# Side-chain replacements in a nanobody against a DUF488 protein

The target is a DUF488 domain-containing protein from Cyanobacteriota.

Target sequence: MLTSYYAVTPPETPGAICISRGMPHRTRYRRYWPLAPGKWFKSVSRATYLSRYRTILDALDPERVWAELYELAAGAEPILLCFESPQGFCHRRLAARWLASNLGVTVPEGRLENGRRITVAPW

Starting nanobody, numbered sequentially like the target: EVQLVESGGGLVQAGESLRLSCAASGSTSNILEMGWYRQPPGKQREGVAAITRSGYTSYAESVKGRFAISKANAKNTVYLQMNSLRPEDTAVYYCKVIHNGREYWGQGTQVTVSS

A model of the two together, with the target as the first chain:
Amino acid sequence: MLTSYYAVTPPETPGAICISRGMPHRTRYRRYWPLAPGKWFKSVSRATYLSRYRTILDALDPERVWAELYELAAGAEPILLCFESPQGFCHRRLAARWLASNLGVTVPEGRLENGRRITVAPW
Amino acid sequence: EVQLVESGGGLVQAGESLRLSCAASGSTSNILEMGWYRQPPGKQREGVAAITRSGYTSYAESVKGRFAISKANAKNTVYLQMNSLRPEDTAVYYCKVIHNGREYWGQGTQVTVSS
Repeated sequence: MLTSYYAVTPPETPGAICISRGMPHRTRYRRYWPLAPGKWFKSVSRATYLSRYRTILDALDPERVWAELYELAAGAEPILLCFESPQGFCHRRLAARWLASNLGVTVPEGRLENGRRITVAPW
Repeated sequence: EVQLVESGGGLVQAGESLRLSCAASGSTSNILEMGWYRQPPGKQREGVAAITRSGYTSYAESVKGRFAISKANAKNTVYLQMNSLRPEDTAVYYCKVIHNGREYWGQGTQVTVSS
């Protein structure tokens, strides 16, 4: 399982999953709503964002989320997508850390190039 | 560390069934997930089915309704019941275990489905 962002992940990419509230115009990514932030995501401070997103994660079962993401990825390894580049703030990093800490797995930032996984950050 | 022993592969005709087994041994407490991947001829390895410690399952779309994953907790063994086999299911099937943040892989077992 990876995190990545839309600019480097075409919609046809195996395992590509939208976890943001929106997606790029004229694209059709598979969507996993339970990891999306609330409608507040543009209108709050970073501190409030972190607190509210933690409340979303606290309501989820990490093993169920893991299984549902793999199901949605249809036999590929899941790639969790938001808009921001790796230097930008994004909830995908919080979701990755939450999965890693609860399940004892790694969910690094990366991308696919010619079917090959390239890791950019371990989070 | 975890050691994996796979069994149940072979040559079958289309429409027949096979059951794969994978037994995990060694340091097996708190295994997060057990599952199956396959590598078809000339293709990349792909996920087939997995089952978590708590019993949540996942399946590749191409195998839903035909394959069933199950486990025997007391034996640290995962099973893949493969029904209604098709020539496109021909692959080397690998067991995968996730334990303590590490992935462990079996040696693979060949499944060949003739038309």

All structures and outcomes here are computed predictions, with no binding measurements behind them.

## CDR3 and CDR1 near target Gly104 and Trp66

The first mutant has aspartate in place of Gly101, in the nanobody's CDR3, and its predicted affinity falls sharply from that of the starting design. The glycine forms a backbone-to-backbone hydrogen bond with Gly104 in a target loop, whereas the mutant has no reliable predicted position on the target. A short, charged side chain may be the difficulty, since it would hold a carboxylate close to the loop's backbone oxygens. The starting design remains the running best.

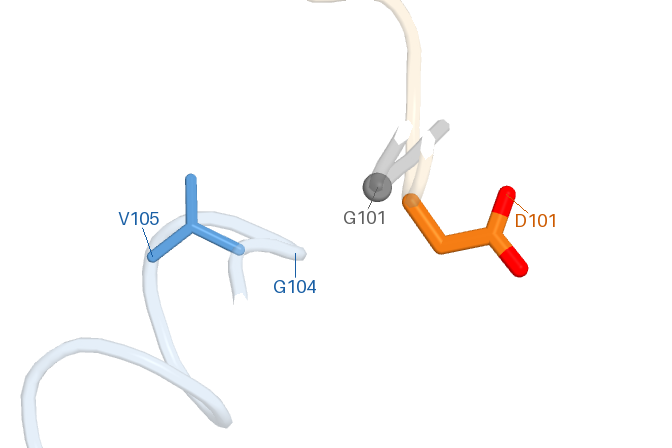
Aspartate in place of Gly101, overlaid on the earlier pose, with the old residue in gray, the new in orange, and target Gly104 and Val105 in blue. Each close-up shows one of several predicted models, with close polar atoms joined by dashes; some don't hold up in repeat predictions, and the text doesn't count them.

With glycine in place of Glu33, in CDR1, the nanobody is far less likely to bind, by the model. The glutamate hydrogen-bonds to Trp66 on a target helix, and without it no convincing complex emerges. Glycine has no side chain to accept that bond and also loosens the backbone, either of which could account for the loss.

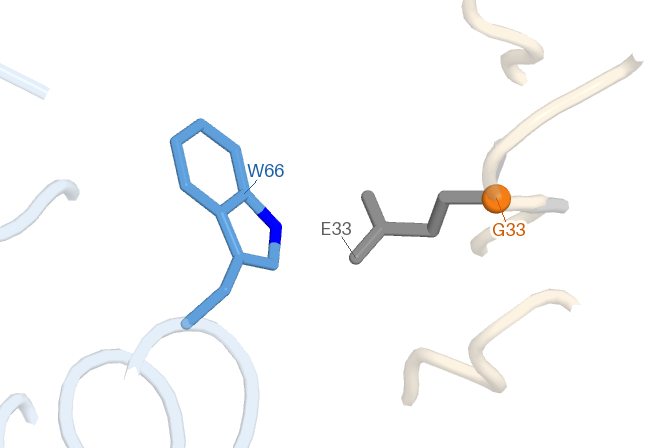
Glycine in place of Glu33, overlaid on the earlier pose beside target Trp66.

## Around target Glu71 and the interface margins

Aspartate in place of Ser58, in CDR2, makes predicted affinity fall steeply. The serine rests against target Glu71, while the mutant cannot be placed with confidence. The replacement would bring one carboxylate up against another, so charge repulsion is a reasonable inference, perhaps compounded by the greater size of aspartate.

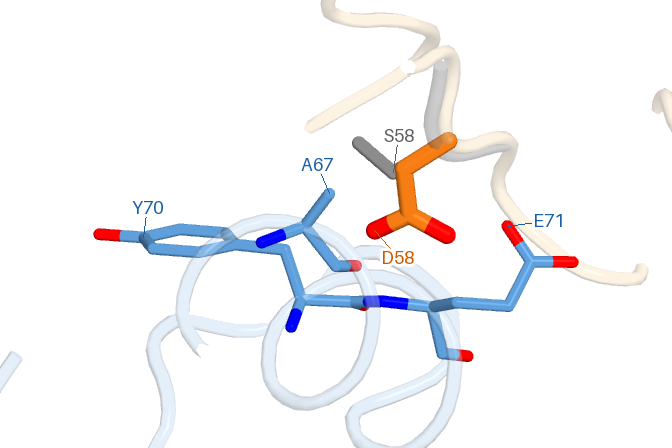
Aspartate in place of Ser58, overlaid on the earlier pose near target Ala67, Tyr70 and Glu71.

The next mutant carries aspartate in place of Glu103 in the nanobody's CDR3, and by the model it is much less likely to bind. The glutamate has no consistent contact with the target, and the replacement keeps its charge while shortening it by one methylene group. Even so, the predicted complex becomes uncertain. The contacts do not explain this result.

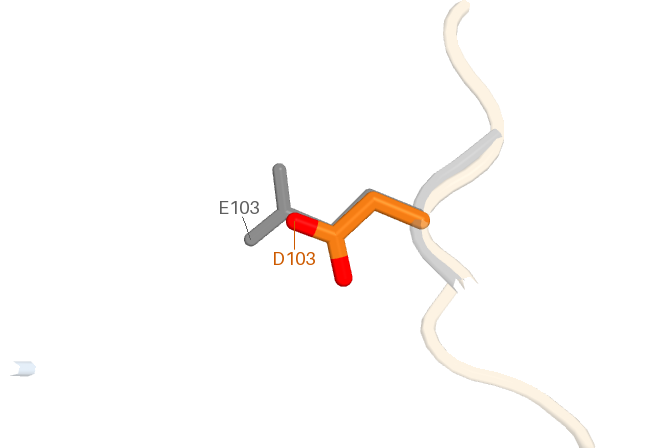
Aspartate in place of nanobody Glu103, overlaid on the earlier pose, with no target residue near enough to draw.

With isoleucine in place of Tyr59, in CDR2, predicted affinity rises. Both the aromatic tyrosine and the smaller, aliphatic isoleucine only graze target Glu71. Nearby, the nanobody's framework residue Lys64 stops packing against that same glutamate. Neither observation offers a clear reason for the gain. This mutant becomes the running best, and Ile59 is carried forward.

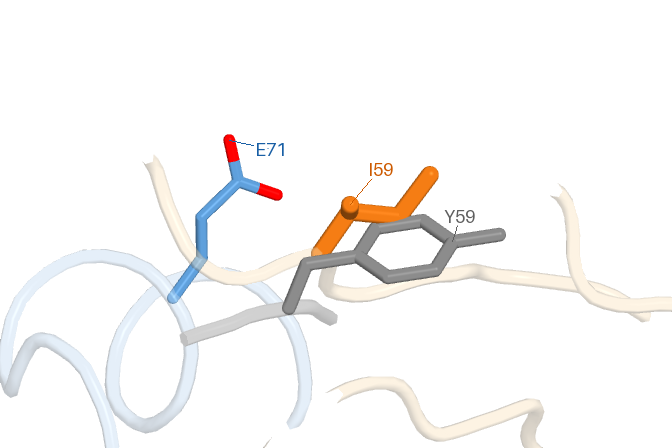
Isoleucine in place of Tyr59, beside target Glu71.

## CDR1 and CDR2 along the helix bearing target Glu63

Tyrosine in place of Leu32, in CDR1, leaves the nanobody far less likely to bind than the running best, by the model. The leucine lies against target Glu63 and Leu103, and the tyrosine mutant finds no dependable fit. Tyrosine brings a ring tipped with a hydroxyl group. That polar tip may be hard to accommodate beside the target's leucine, where it could lose contact with water without gaining a hydrogen-bond partner.

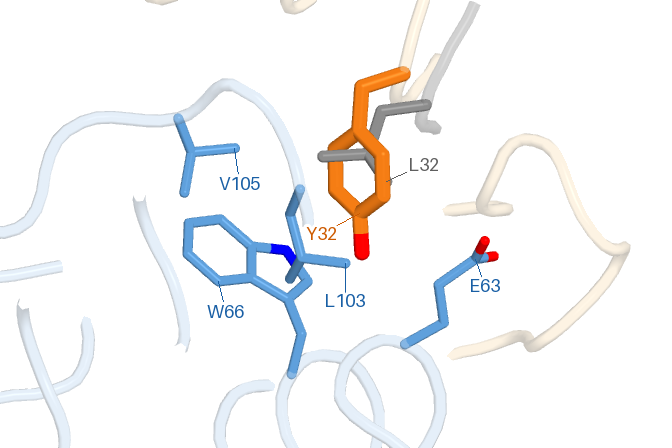
Tyrosine in place of Leu32, among target Glu63, Trp66, Leu103 and Val105.

Histidine in place of Tyr56, in CDR2, brings a large fall in predicted affinity. This tyrosine hydrogen-bonds to target Asp61 and spreads across Asp61, Glu63 and Arg64, where a loop leads into the helix. With histidine, the nanobody's placement is in doubt. Although histidine is aromatic and can donate a hydrogen bond, it probably lacks the reach to do so while covering the same surface.

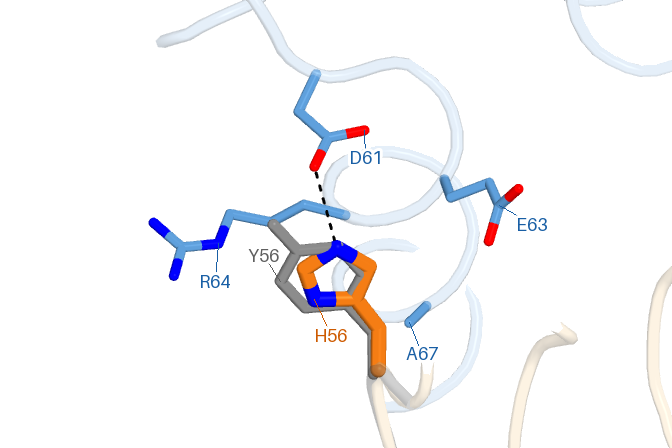
Histidine in place of Tyr56, with target Asp61, Glu63, Arg64 and Ala67.

A mutant with aspartate in place of Tyr56 is also much less likely to bind, by the model. No trustworthy contacts take over from those of the tyrosine. Aspartate removes the ring altogether and would put a negative charge near target Asp61 and Glu63. Together, the histidine and aspartate results suggest that polarity alone is insufficient here, and that the length and broad face of tyrosine matter.

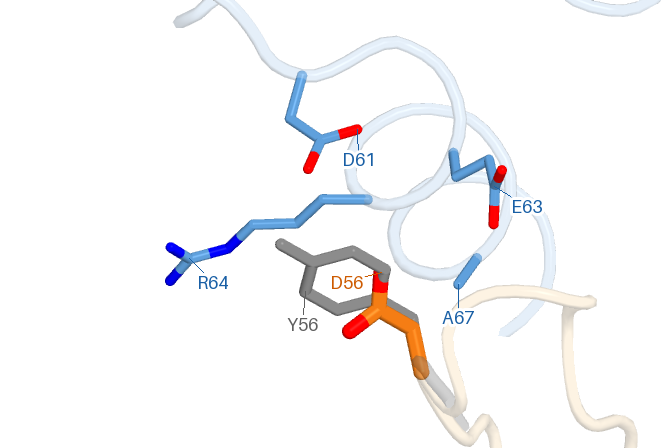
Aspartate in place of Tyr56, overlaid on the earlier pose with target Asp61, Glu63, Arg64 and Ala67.

When CDR2 carries valine in place of Ser54, predicted affinity falls markedly. The serine hydrogen-bonds to target Glu63 through both its backbone and its side chain, and the mutant has no well-defined binding position. Valine offers methyl groups where the carboxylate had a hydroxyl partner, so it probably removes a hydrogen bond while also screening the charge from water.

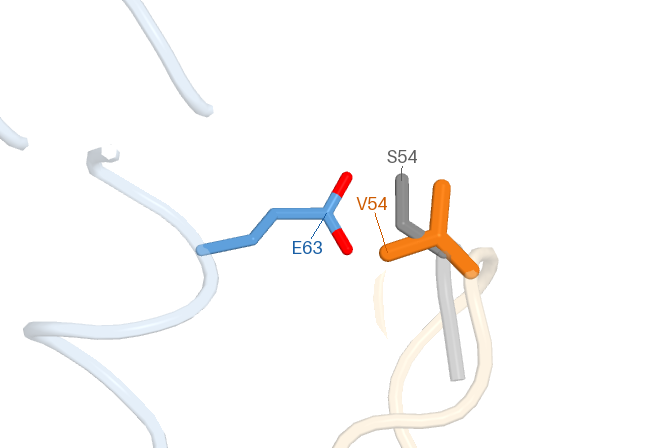
Valine in place of Ser54, next to target Glu63.

Lysine in place of Thr52, in the same loop, makes the nanobody far less likely to bind, by the model. The threonine is another hydrogen-bond partner of target Glu63. Lysine could in principle form a salt bridge with that residue, yet no credible complex is predicted. Its long side chain may simply not fit where the compact threonine sits against the helix. Opposite charges help only when the geometry lets them meet.

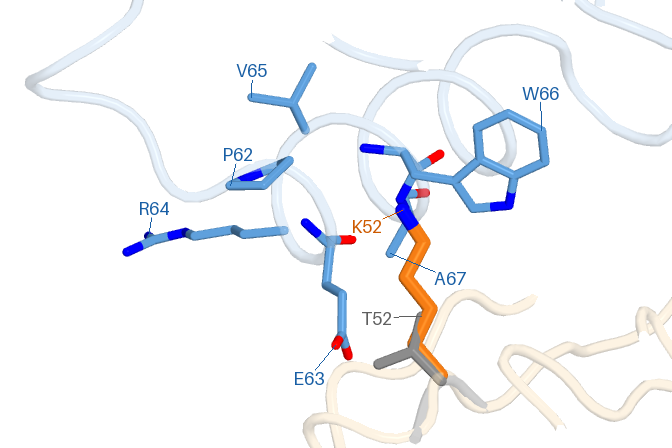
Lysine in place of Thr52, overlaid on the earlier pose with target residues Pro62 through Ala67.

Aspartate in place of Ser58 now recurs, this time alongside Ile59, and predicted affinity again falls steeply. In the running best the serine lies against target Tyr70 as well as Glu71, and the aspartate mutant once more lacks a reliable placement. The same result with either neighbor at position 59 supports a local cause, such as crowding or repulsion from target Glu71.

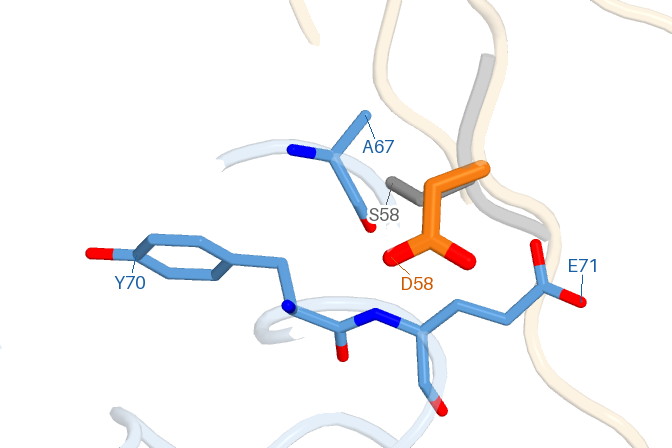
Aspartate in place of Ser58, overlaid on the pose of the running best beside target Ala67, Tyr70 and Glu71.

With alanine in place of Arg53, in CDR2, the model finds the nanobody much less likely to bind. The arginine forms a salt bridge with target Glu63, which a methyl group cannot do, and the mutant's position on the target is unresolved. Nanobody Thr52 and Ser54 are still present, so their neutral hydrogen bonds seem unable to make up for the missing charged partner.

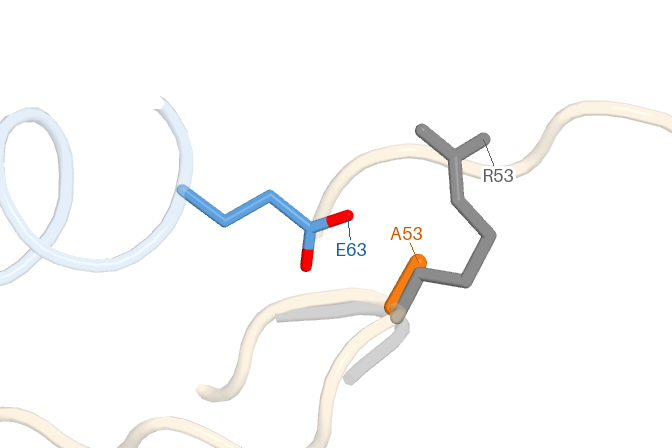
Alanine in place of Arg53, overlaid on the earlier pose near target Glu63.

Isoleucine in place of Ser58 produces a large fall in predicted affinity. The serine's close fit against target Tyr70 and Glu71 gives way to an uncertain complex. Isoleucine is uncharged, so repulsion cannot explain every loss at this position. A reading that covers both aspartate and isoleucine is that the nanobody approaches the helix too closely here to admit anything much larger than serine.

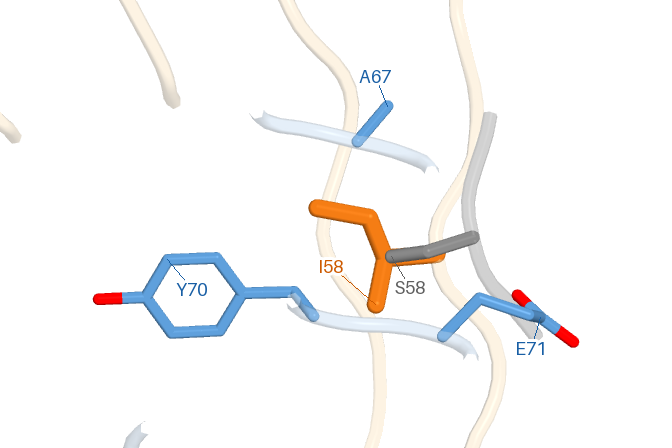
Isoleucine in place of Ser58, facing target Ala67, Tyr70 and Glu71.

## The surface around target Val105

The next mutant has lysine in place of Gly101, in CDR3, and is more likely to bind, by the model. The backbone hydrogen bond to target Gly104 persists, and the lysine adds packing against Gly104 and Val105. No salt bridge appears, so the gain plausibly comes from the hydrocarbon stretch of the side chain. Glycine is evidently dispensable here, which suggests that the earlier aspartate suffers from its negative charge or short reach. Lys101 joins Ile59 in the running best.

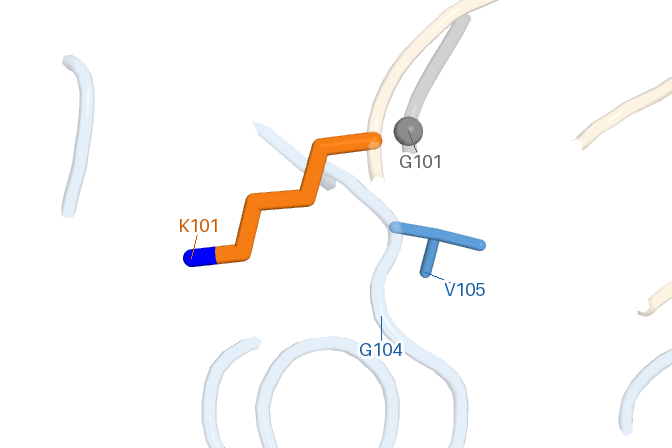
Lysine in place of Gly101, alongside target Gly104 and Val105.

With phenylalanine in place of Leu32, in CDR1, predicted affinity rises. The ring keeps the leucine's contacts with target Glu63 and Leu103 and extends to Trp66 and Val105, probably filling this largely nonpolar patch more completely. Phenylalanine differs from tyrosine only in lacking the hydroxyl, which points to that group as the trouble in the tyrosine mutant, although that mutant also lacks Lys101. Phe32 is carried forward into the running best.

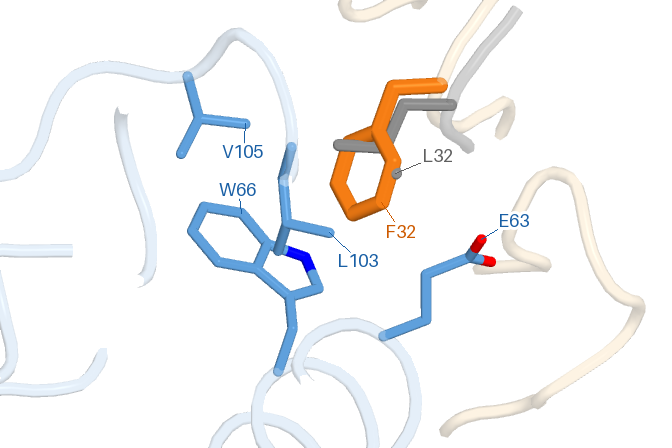
Phenylalanine in place of Leu32, among target Glu63, Trp66, Leu103 and Val105.

## CDR2 at target Glu63 and Glu71

Asparagine in place of Ser54 leaves predicted affinity about the same. Like serine, asparagine hydrogen-bonds to target Glu63 through backbone and side chain, and its added packing against that residue brings no clear benefit. Set beside the valine result, this suggests that the position needs a hydrogen-bond donor, whether hydroxyl or amide. The running best keeps Ser54.

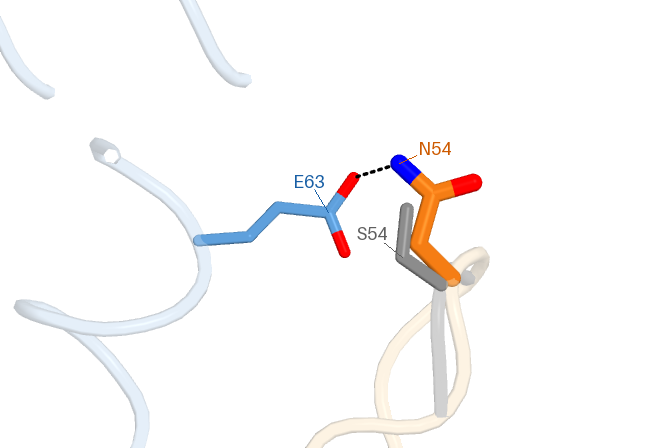
Asparagine in place of Ser54, next to target Glu63.

Tyrosine in place of Ile59 restores the starting residue, and the mutant is about as likely to bind as the running best, by the model. Either residue now hydrogen-bonds to target Glu71 through its backbone, an interaction that requires no particular side chain. The earlier advantage of isoleucine is not evident once Phe32 and Lys101 are present, so the value of a replacement can depend on the surrounding sequence. Ile59 stays.

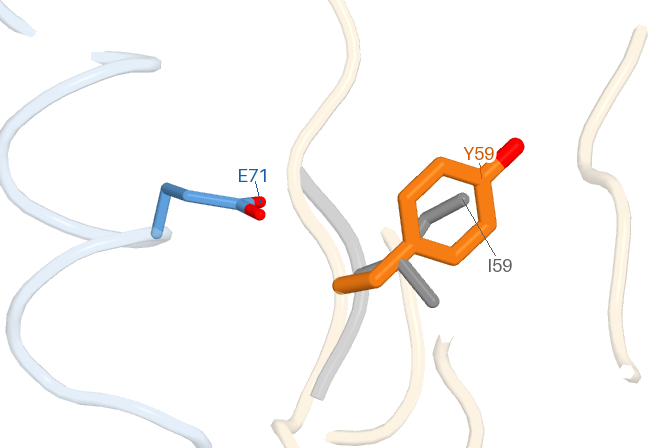
Tyrosine in place of Ile59, beside target Glu71.

## The interface as a whole

The best design overall carries phenylalanine in place of Leu32, isoleucine in place of Tyr59 and lysine in place of Gly101. Its interface is confidently modelled, and its predicted affinity is far above that of the starting nanobody.

Final sequence: EVQLVESGGGLVQAGESLRLSCAASGSTSNIFEMGWYRQPPGKQREGVAAITRSGYTSIAESVKGRFAISKANAKNTVYLQMNSLRPEDTAVYYCKVIHNKREYWGQGTQVTVSS

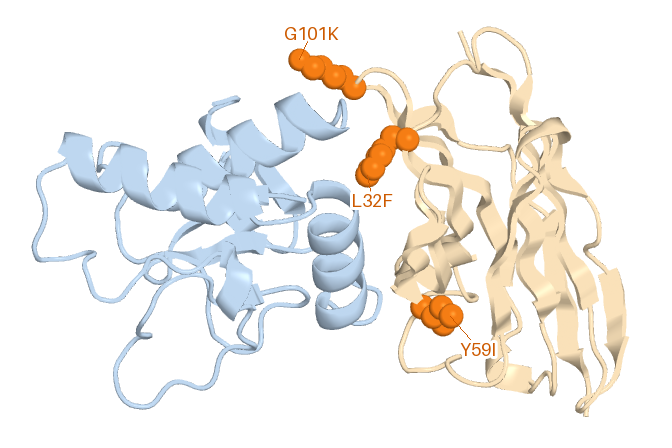
The final complex, with the target in pale blue, the nanobody in pale orange, and the side chains of Phe32, Ile59 and Lys101 as orange spheres.

The predictions favor a binder that surrounds target Glu63 with polar partners from CDR2: a compact threonine at position 52, arginine at 53 for the salt bridge, and a small donor such as serine or asparagine at 54. They also favor tyrosine at 56 to reach target Asp61, a small serine at 58 against the helix, and glutamate at 33 to pair with target Trp66. The framework contributes as well, with nanobody Tyr37, Gly47 and Lys64 meeting target Glu77, Gly75 and Glu71 respectively, though no mutant tests these positions.

The predicted gains that are easiest to explain come from added packing. Phenylalanine at 32 covers the patch formed by target Trp66, Leu103 and Val105. Lysine at 101 preserves the backbone bond to target Gly104 and, in the final design, lies against Gly104 and Thr106. Position 59 accepts either isoleucine or tyrosine in that setting.

The predictions disfavor aspartate at nanobody positions 56, 58 and 101, bulkier residues at 52 and 58, tyrosine at 32, valine at 54, histidine at 56, and stripping back the side chains of Glu33 or Arg53. They also favor keeping nanobody Glu103, where even a conservative replacement with no steady contact at stake causes a large fall in predicted affinity.